# A nanobody against a HicB-like antitoxin domain protein

The target was the HicB-like antitoxin of toxin-antitoxin system domain-containing protein.

Target sequence: MSLKFTIIYHKESKWYVAFCPDLGVTSQGETLEKAQDNIKEAIELYLEDAPKEEVARFTDTPFVETIEINKV

Starting nanobody, numbered sequentially along its chain: DVQLVESGGGLVQPGGSLRLSCAYSGSLSISFIMDWYRQAPGKERELVAGITVNLRVGADSTNYADSVKGRFTISRDSAKNTVYLQMNSLKPEDTAVYYCNAGGFEGVKLYKYWGQGTQVTVSS

In silico complex, binder last:
Amino acid sequence: MSLKFTIIYHKESKWYVAFCPDLGVTSQGETLEKAQDNIKEAIELYLEDAPKEEVARFTDTPFVETIEINKV
Amino acid sequence: DVQLVESGGGLVQPGGSLRLSCAYSGSLSISFIMDWYRQAPGKERELVAGITVNLRVGADSTNYADSVKGRFTISRDSAKNTVYLQMNSLKPEDTAVYYCNAGGFEGVKLYKYWGQGTQVTVSS
């Protein structure tokens, strides 16, 4: 069974901050790739003790979009 | 809101050491970031070291800029709500105002809070 998590990235100065809103888990790294590796590791640590019933909820993939609104 | 107060700056000779402190108060999210930035005169502010706290995971992680790896160590005392930057083998190019910065999340938005800074001067 493949588990699916949404990750939101922010570039802060030259570093990247990764946040998993599904779990409330954060990481950061000096490159996007390092931030991706770090958030995956943090999620895996979280999941080591998570009850199976709660984990099963993360098999669906939402469609995610950012839209721009120009306020006049 | 989050309040940040830096301390521990000063004048030190090259090769010396200093420990900066950042005391934080107020509400931070279940995961948050505490970073040290620095800004030398005429330069842009740069990220130096960061610690990421995930309370649900129980382990902090740390990251460093290449220019300070092996010389600087970031750490946290959760009982005192304080983050430290241990700076060893200081060089003149480390001279800057050092800022503590906290990052937390509300929804998917990252909120940043800044301290007022503490001066570090490395000079003969």

Every structure and binding outcome described here came from computation, with nothing measured experimentally.

## CDR2 and the helical patch

The first variant, V57I in the binder's CDR2, was predicted to strengthen binding. Valine had rested against the target's helical residues L45 and Y46; isoleucine kept both and also reached V25 and A42. The extra carbon probably filled this hydrophobic patch more completely, and the variant became the current lead.

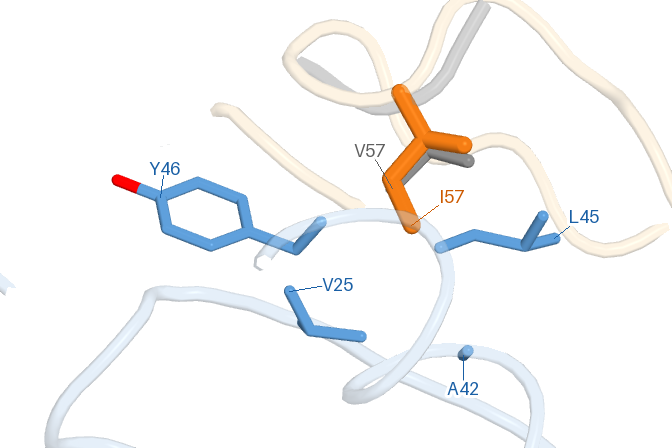
V57I beside target V25, A42, L45 and Y46, with the old side chain gray, the new one orange and target residues blue. The close-ups each come from a single predicted structure, whose polar contacts are dashed; the text follows the consensus of the predictions, so the two can differ.

## The loops along the target's strands

F105R, in CDR3, was predicted to weaken binding severely. Phenylalanine had covered target strand residues V17, F19 and T26, whereas the arginine variant could not be placed reliably. A flexible, charged side chain likely suited this largely nonpolar surface poorly.

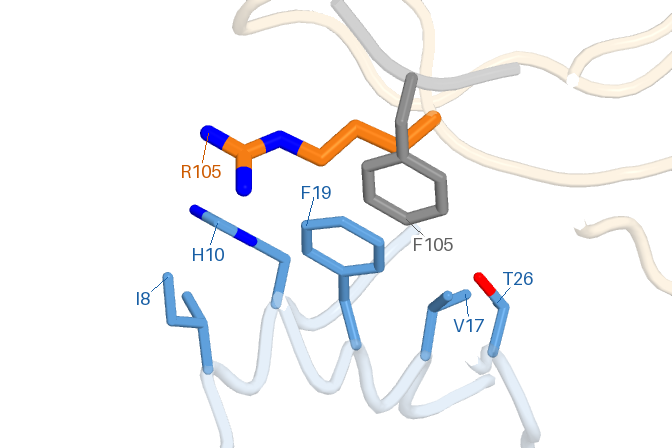
F105R with target I8, H10, V17, F19 and T26.

With N54S/I57D/L110T/K112I, the modelled interface deteriorated sharply. In the current lead, binder N54 hydrogen-bonded to the target's T26 backbone, I57 filled the helical patch, L110 lay against target H10, E12 and V17, and K112 grazed E12. No dependable arrangement emerged for the variant. Putting aspartate in a hydrophobic patch was one plausible cost, but the changes could not be judged separately.

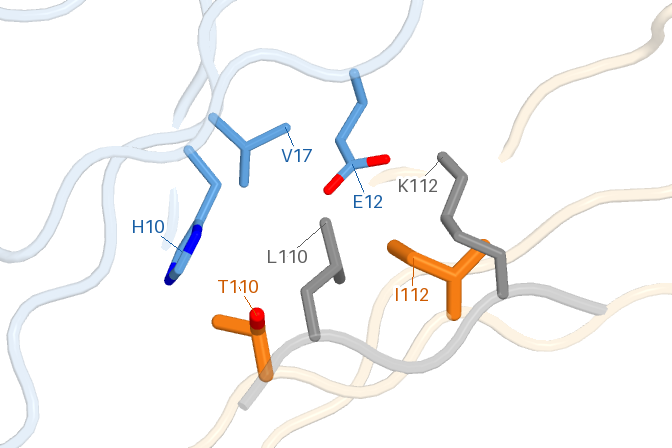
L110T and K112I with target H10, E12 and V17.

The CDR3 pair G103K/F105Y left predicted binding about the same. Lysine reached target E12, where glycine had made no lasting contact. Tyrosine kept target V17 and F19, left T26 and hydrogen-bonded to H10. Binder K112 gained a salt bridge to target E12, but V108 lost its backbone hydrogen bond to target H10 and its contact with P21, and L110 parted from target V17. The gains and losses may have cancelled, and neither change was kept.

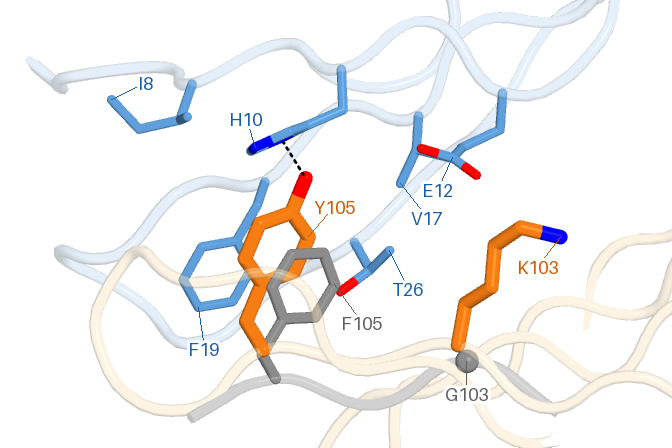
G103K/F105Y with target I8, H10, E12, V17, F19 and T26.

F105Y alone was likewise expected to make little difference and was set aside. Tyrosine again hydrogen-bonded to target H10, while binder V108 again lost its hold on H10 and P21. The hydroxyl seemed to exchange one hydrogen bond for another.

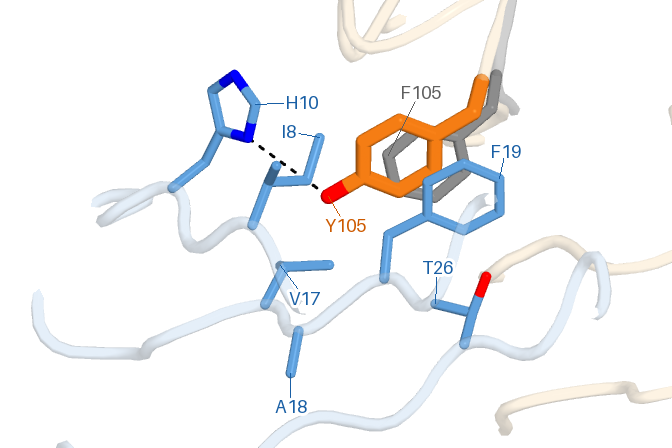
F105Y with target I8, H10, V17, A18, F19 and T26.

## Contacts from target G24 to Q28

D35S, in CDR1, was predicted to diminish binding. Aspartate had hydrogen-bonded to target Q28, and serine, probably too short, made no persistent contact. New links from binder N63 to target Q28 and from binder K112 to target E12 did not compensate.

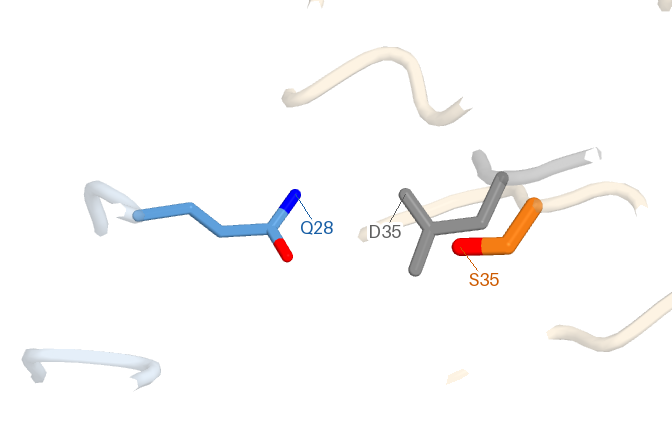
D35S with target Q28.

I30S, also in CDR1, had no appreciable effect on predicted binding. Isoleucine had leaned on target G24, which serine only brushed, suggesting that this contact contributed little.

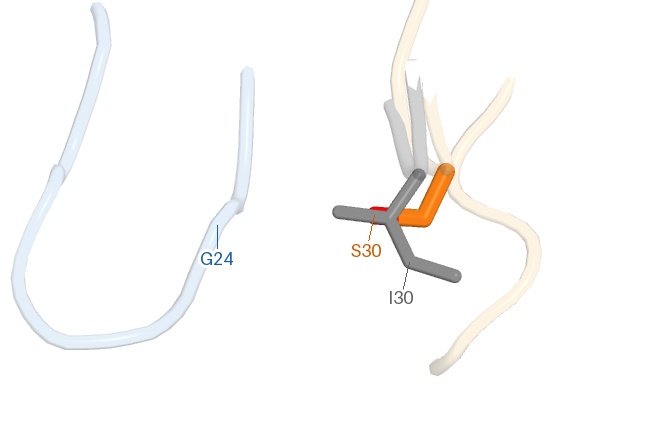
I30S with target G24.

With D35N, the modelled interface held steady. Asparagine preserved the hydrogen bond to target Q28, and the binder's K112 salt bridge appeared again. Set beside the serine result, this implied that reach and hydrogen bonding mattered more at position 35 than negative charge.

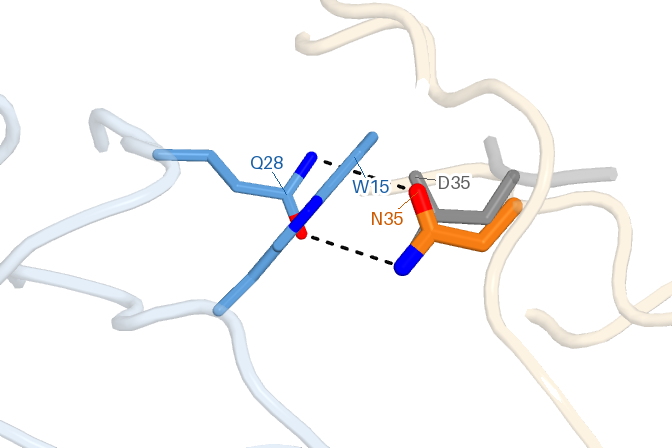
D35N with target W15 and Q28.

N54M, in CDR2, was predicted to destabilize the complex greatly. Asparagine had touched target V25 and hydrogen-bonded to the T26 backbone; with methionine, no trustworthy binding geometry was found. The longer, nonpolar side chain presumably could not replace that bond. The current lead still carried only V57I.

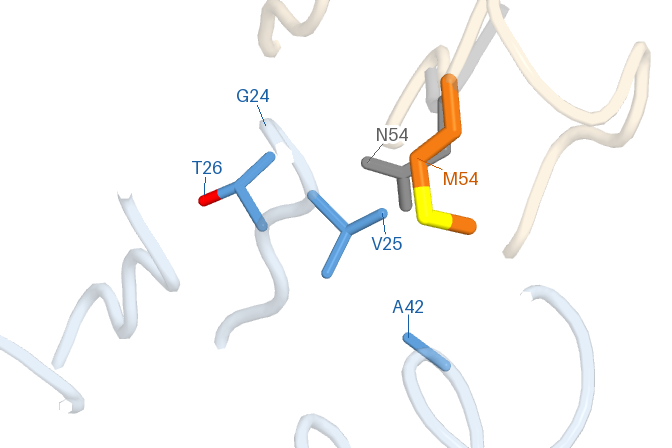
N54M with target G24, V25, T26 and A42.

## The strand surface and target E12

T52V/G104Q/F105Y/Y111E was predicted to boost binding and became the current lead. In CDR2, threonine had contacted target T26 and hydrogen-bonded to Q28; valine gave up that bond and lay along T26, S27 and Q28. Binder Y105 again bonded to target H10, while CDR3 positions 104 and 111 had no lasting target contact before or after.

Elsewhere, binder L47 reached target S13 and K112 formed its salt bridge, while binder I30, S31 and I33 lost contact with target G24, V25 and Q28, respectively. Since F105Y alone had been neutral, the gain presumably involved the other changes, but none was isolated.

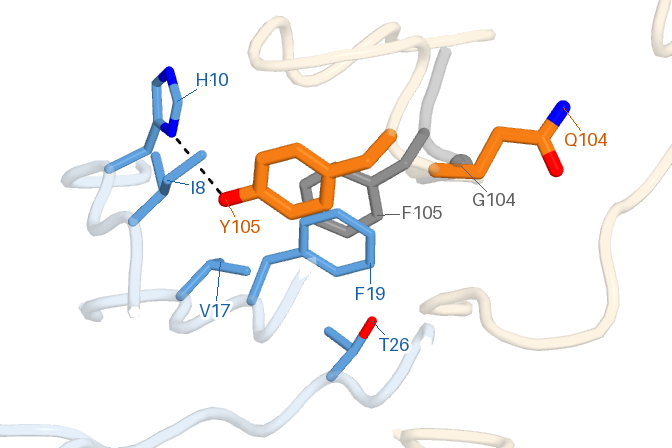
G104Q and F105Y with target I8, H10, V17, F19 and T26.

On this background, G103K was expected to help, and it was carried forward. Lysine settled against target E12, which glycine had not engaged, bringing a positive charge near an acidic side chain. Binder I33 and N63 gained contact with target Q28, although framework K69 lost its salt bridge to target E30 and approached the like-charged K34. Lysine had also reached E12 in the neutral G103K/F105Y variant, so its benefit apparently depended on the surrounding sequence.

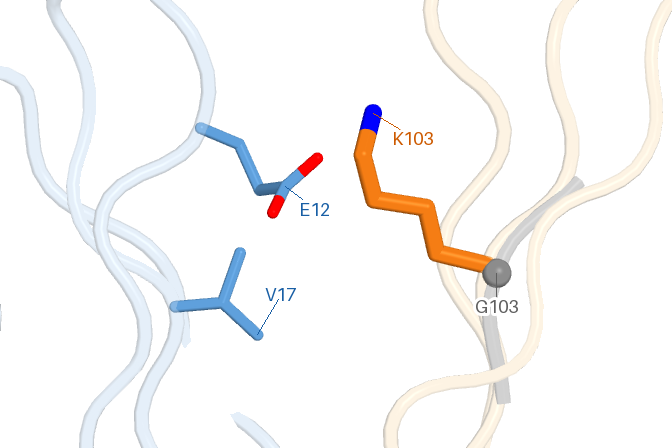
G103K with target E12 and V17.

## CDR1 over target V17, T26 and Q28

I33A was predicted to weaken binding. Isoleucine had spanned target V17, T26 and Q28, whereas alanine merely skimmed Q28, probably leaving a gap. Binder L47 lost target S13, and N63 lost its hydrogen bond to the Q28 backbone. A new bond from binder Y105 to the target's V17 backbone did not make up the difference.

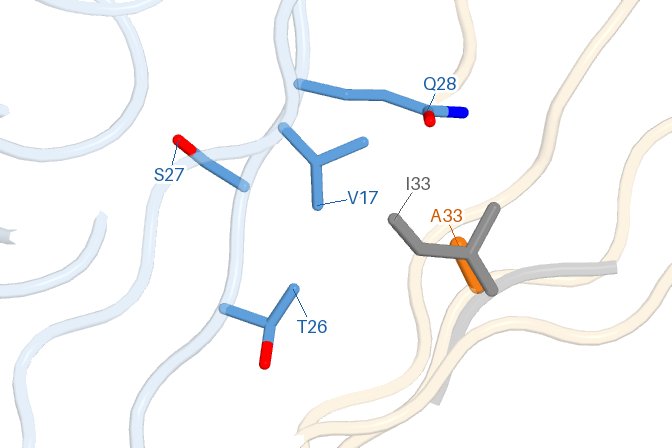
I33A with target V17, T26, S27 and Q28.

I33L/G107M was also expected to hurt, so the current lead stood. Leucine touched the same target residues as isoleucine, and CDR3 position 107 remained at the fringe of target F19, so the direct contacts did not explain the result. However, binder L47 lost target S13, N63 lost its packing and backbone bond with target Q28, and D66 approached the like-charged target E30. Leucine's different branching may have shifted the framework, though methionine could also have been responsible.

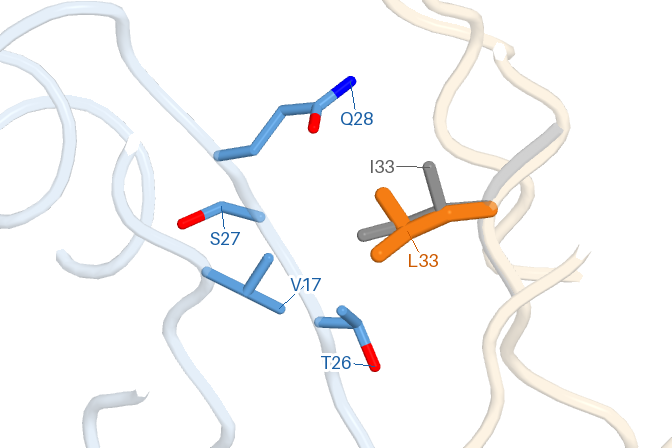
I33L with target V17, T26, S27 and Q28.

## The helical patch and the CDR3 face

With M34I/I57L, the modelled interface improved, and both changes entered the current lead. Neither residue at CDR1 position 34 engaged the target consistently. Leucine at 57 kept target A42, L45 and Y46 but released V25, and binder N63 gained a hydrogen bond to target Q28. The V25 contact thus appeared dispensable. Either change might have adjusted how the binder sat.

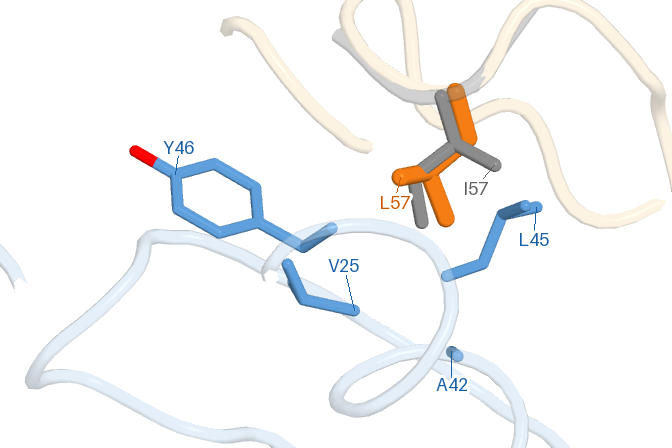
I57L with target V25, A42, L45 and Y46.

I30S/L57V/Y105L/V108Y was predicted to diminish binding markedly. Serine only brushed target G24, and valine fell short of A42. Leucine at 105 kept target F19 but lost V17 and H10, while tyrosine at 108 added P21 to the existing I8 contact. Binder N63 lost its hydrogen bonds to target Q28, and L110 shifted from target V17 to F19. Earlier variants made positions 57 and 105 likelier culprits than 30, without settling the matter.

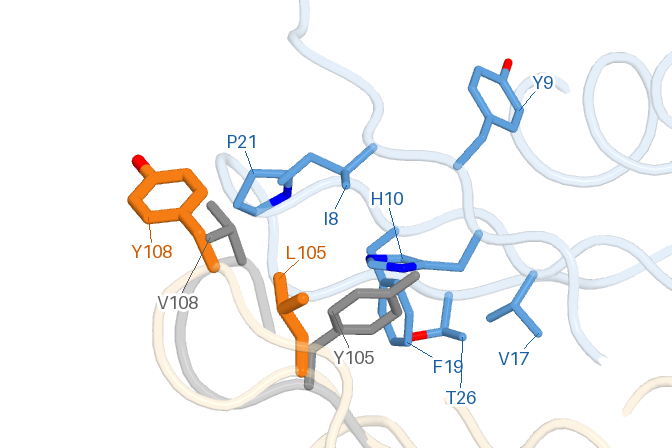
Y105L and V108Y with target I8, Y9, H10, V17, F19, P21 and T26.

L110F, in CDR3, was predicted to destabilize the complex and was not kept. Phenylalanine met target H10, E12 and V17, just as leucine had. However, binder Y105 exchanged target V17 for I8, and N63 lost its hydrogen bonds to target Q28. The bulkier ring may have crowded its neighbour and disturbed the wider fit.

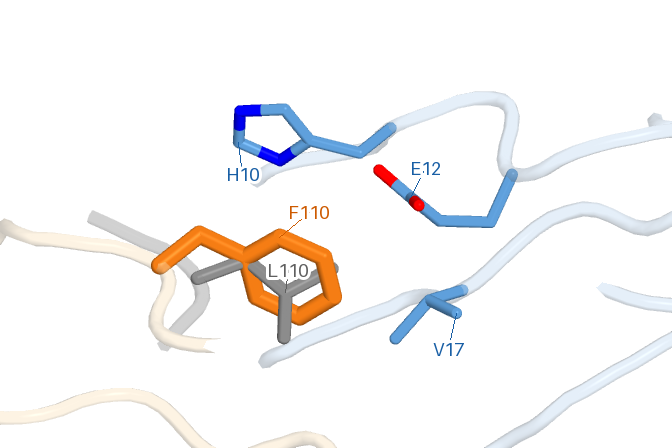
L110F with target H10, E12 and V17.

## The interface as a whole

The best design was the lead established by M34I/I57L. It differed from the start by M34I/T52V/V57L/G103K/G104Q/F105Y/Y111E and was predicted to bind far better, with a confidently modelled interface.

Final sequence: DVQLVESGGGLVQPGGSLRLSCAYSGSLSISFIIDWYRQAPGKERELVAGIVVNLRLGADSTNYADSVKGRFTISRDSAKNTVYLQMNSLKPEDTAVYYCNAKQYEGVKLEKYWGQGTQVTVSS

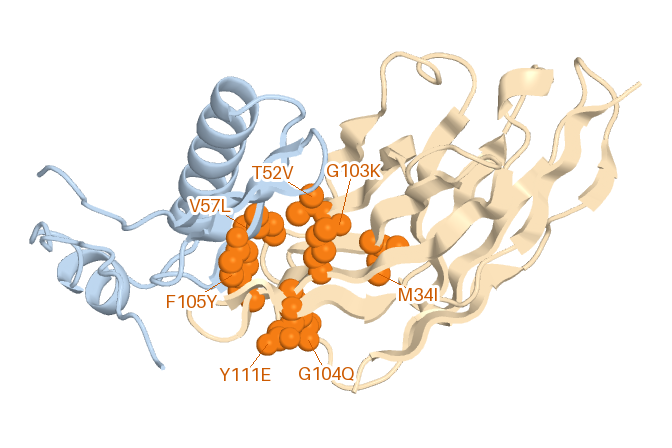
The final complex, with the target pale blue, the binder pale orange and side chains that differ from the start as orange spheres.

The predictions favored a binder with closely fitted nonpolar side chains on both the target's strands and its helical patch. That meant isoleucine at 33, phenylalanine or tyrosine at 105, leucine at 110, and isoleucine or leucine at 57, large enough to reach target A42.

They also favored polar partners for the target's T26 backbone and Q28: asparagine at 54, and aspartate or asparagine at 35. Framework N63 was never varied, but lost hydrogen bonds to Q28 in several poorer variants. Lysine at 103, beside target E12, was favored in a background containing T52V/G104Q/Y111E, while position 30 tolerated serine.

The changes to avoid were arginine at 105, methionine at 54, shortened side chains at 33 or 35, and phenylalanine at 110. Aspartate at 57 and leucine at 33 or 105 were also suspect, although each was seen only alongside other changes.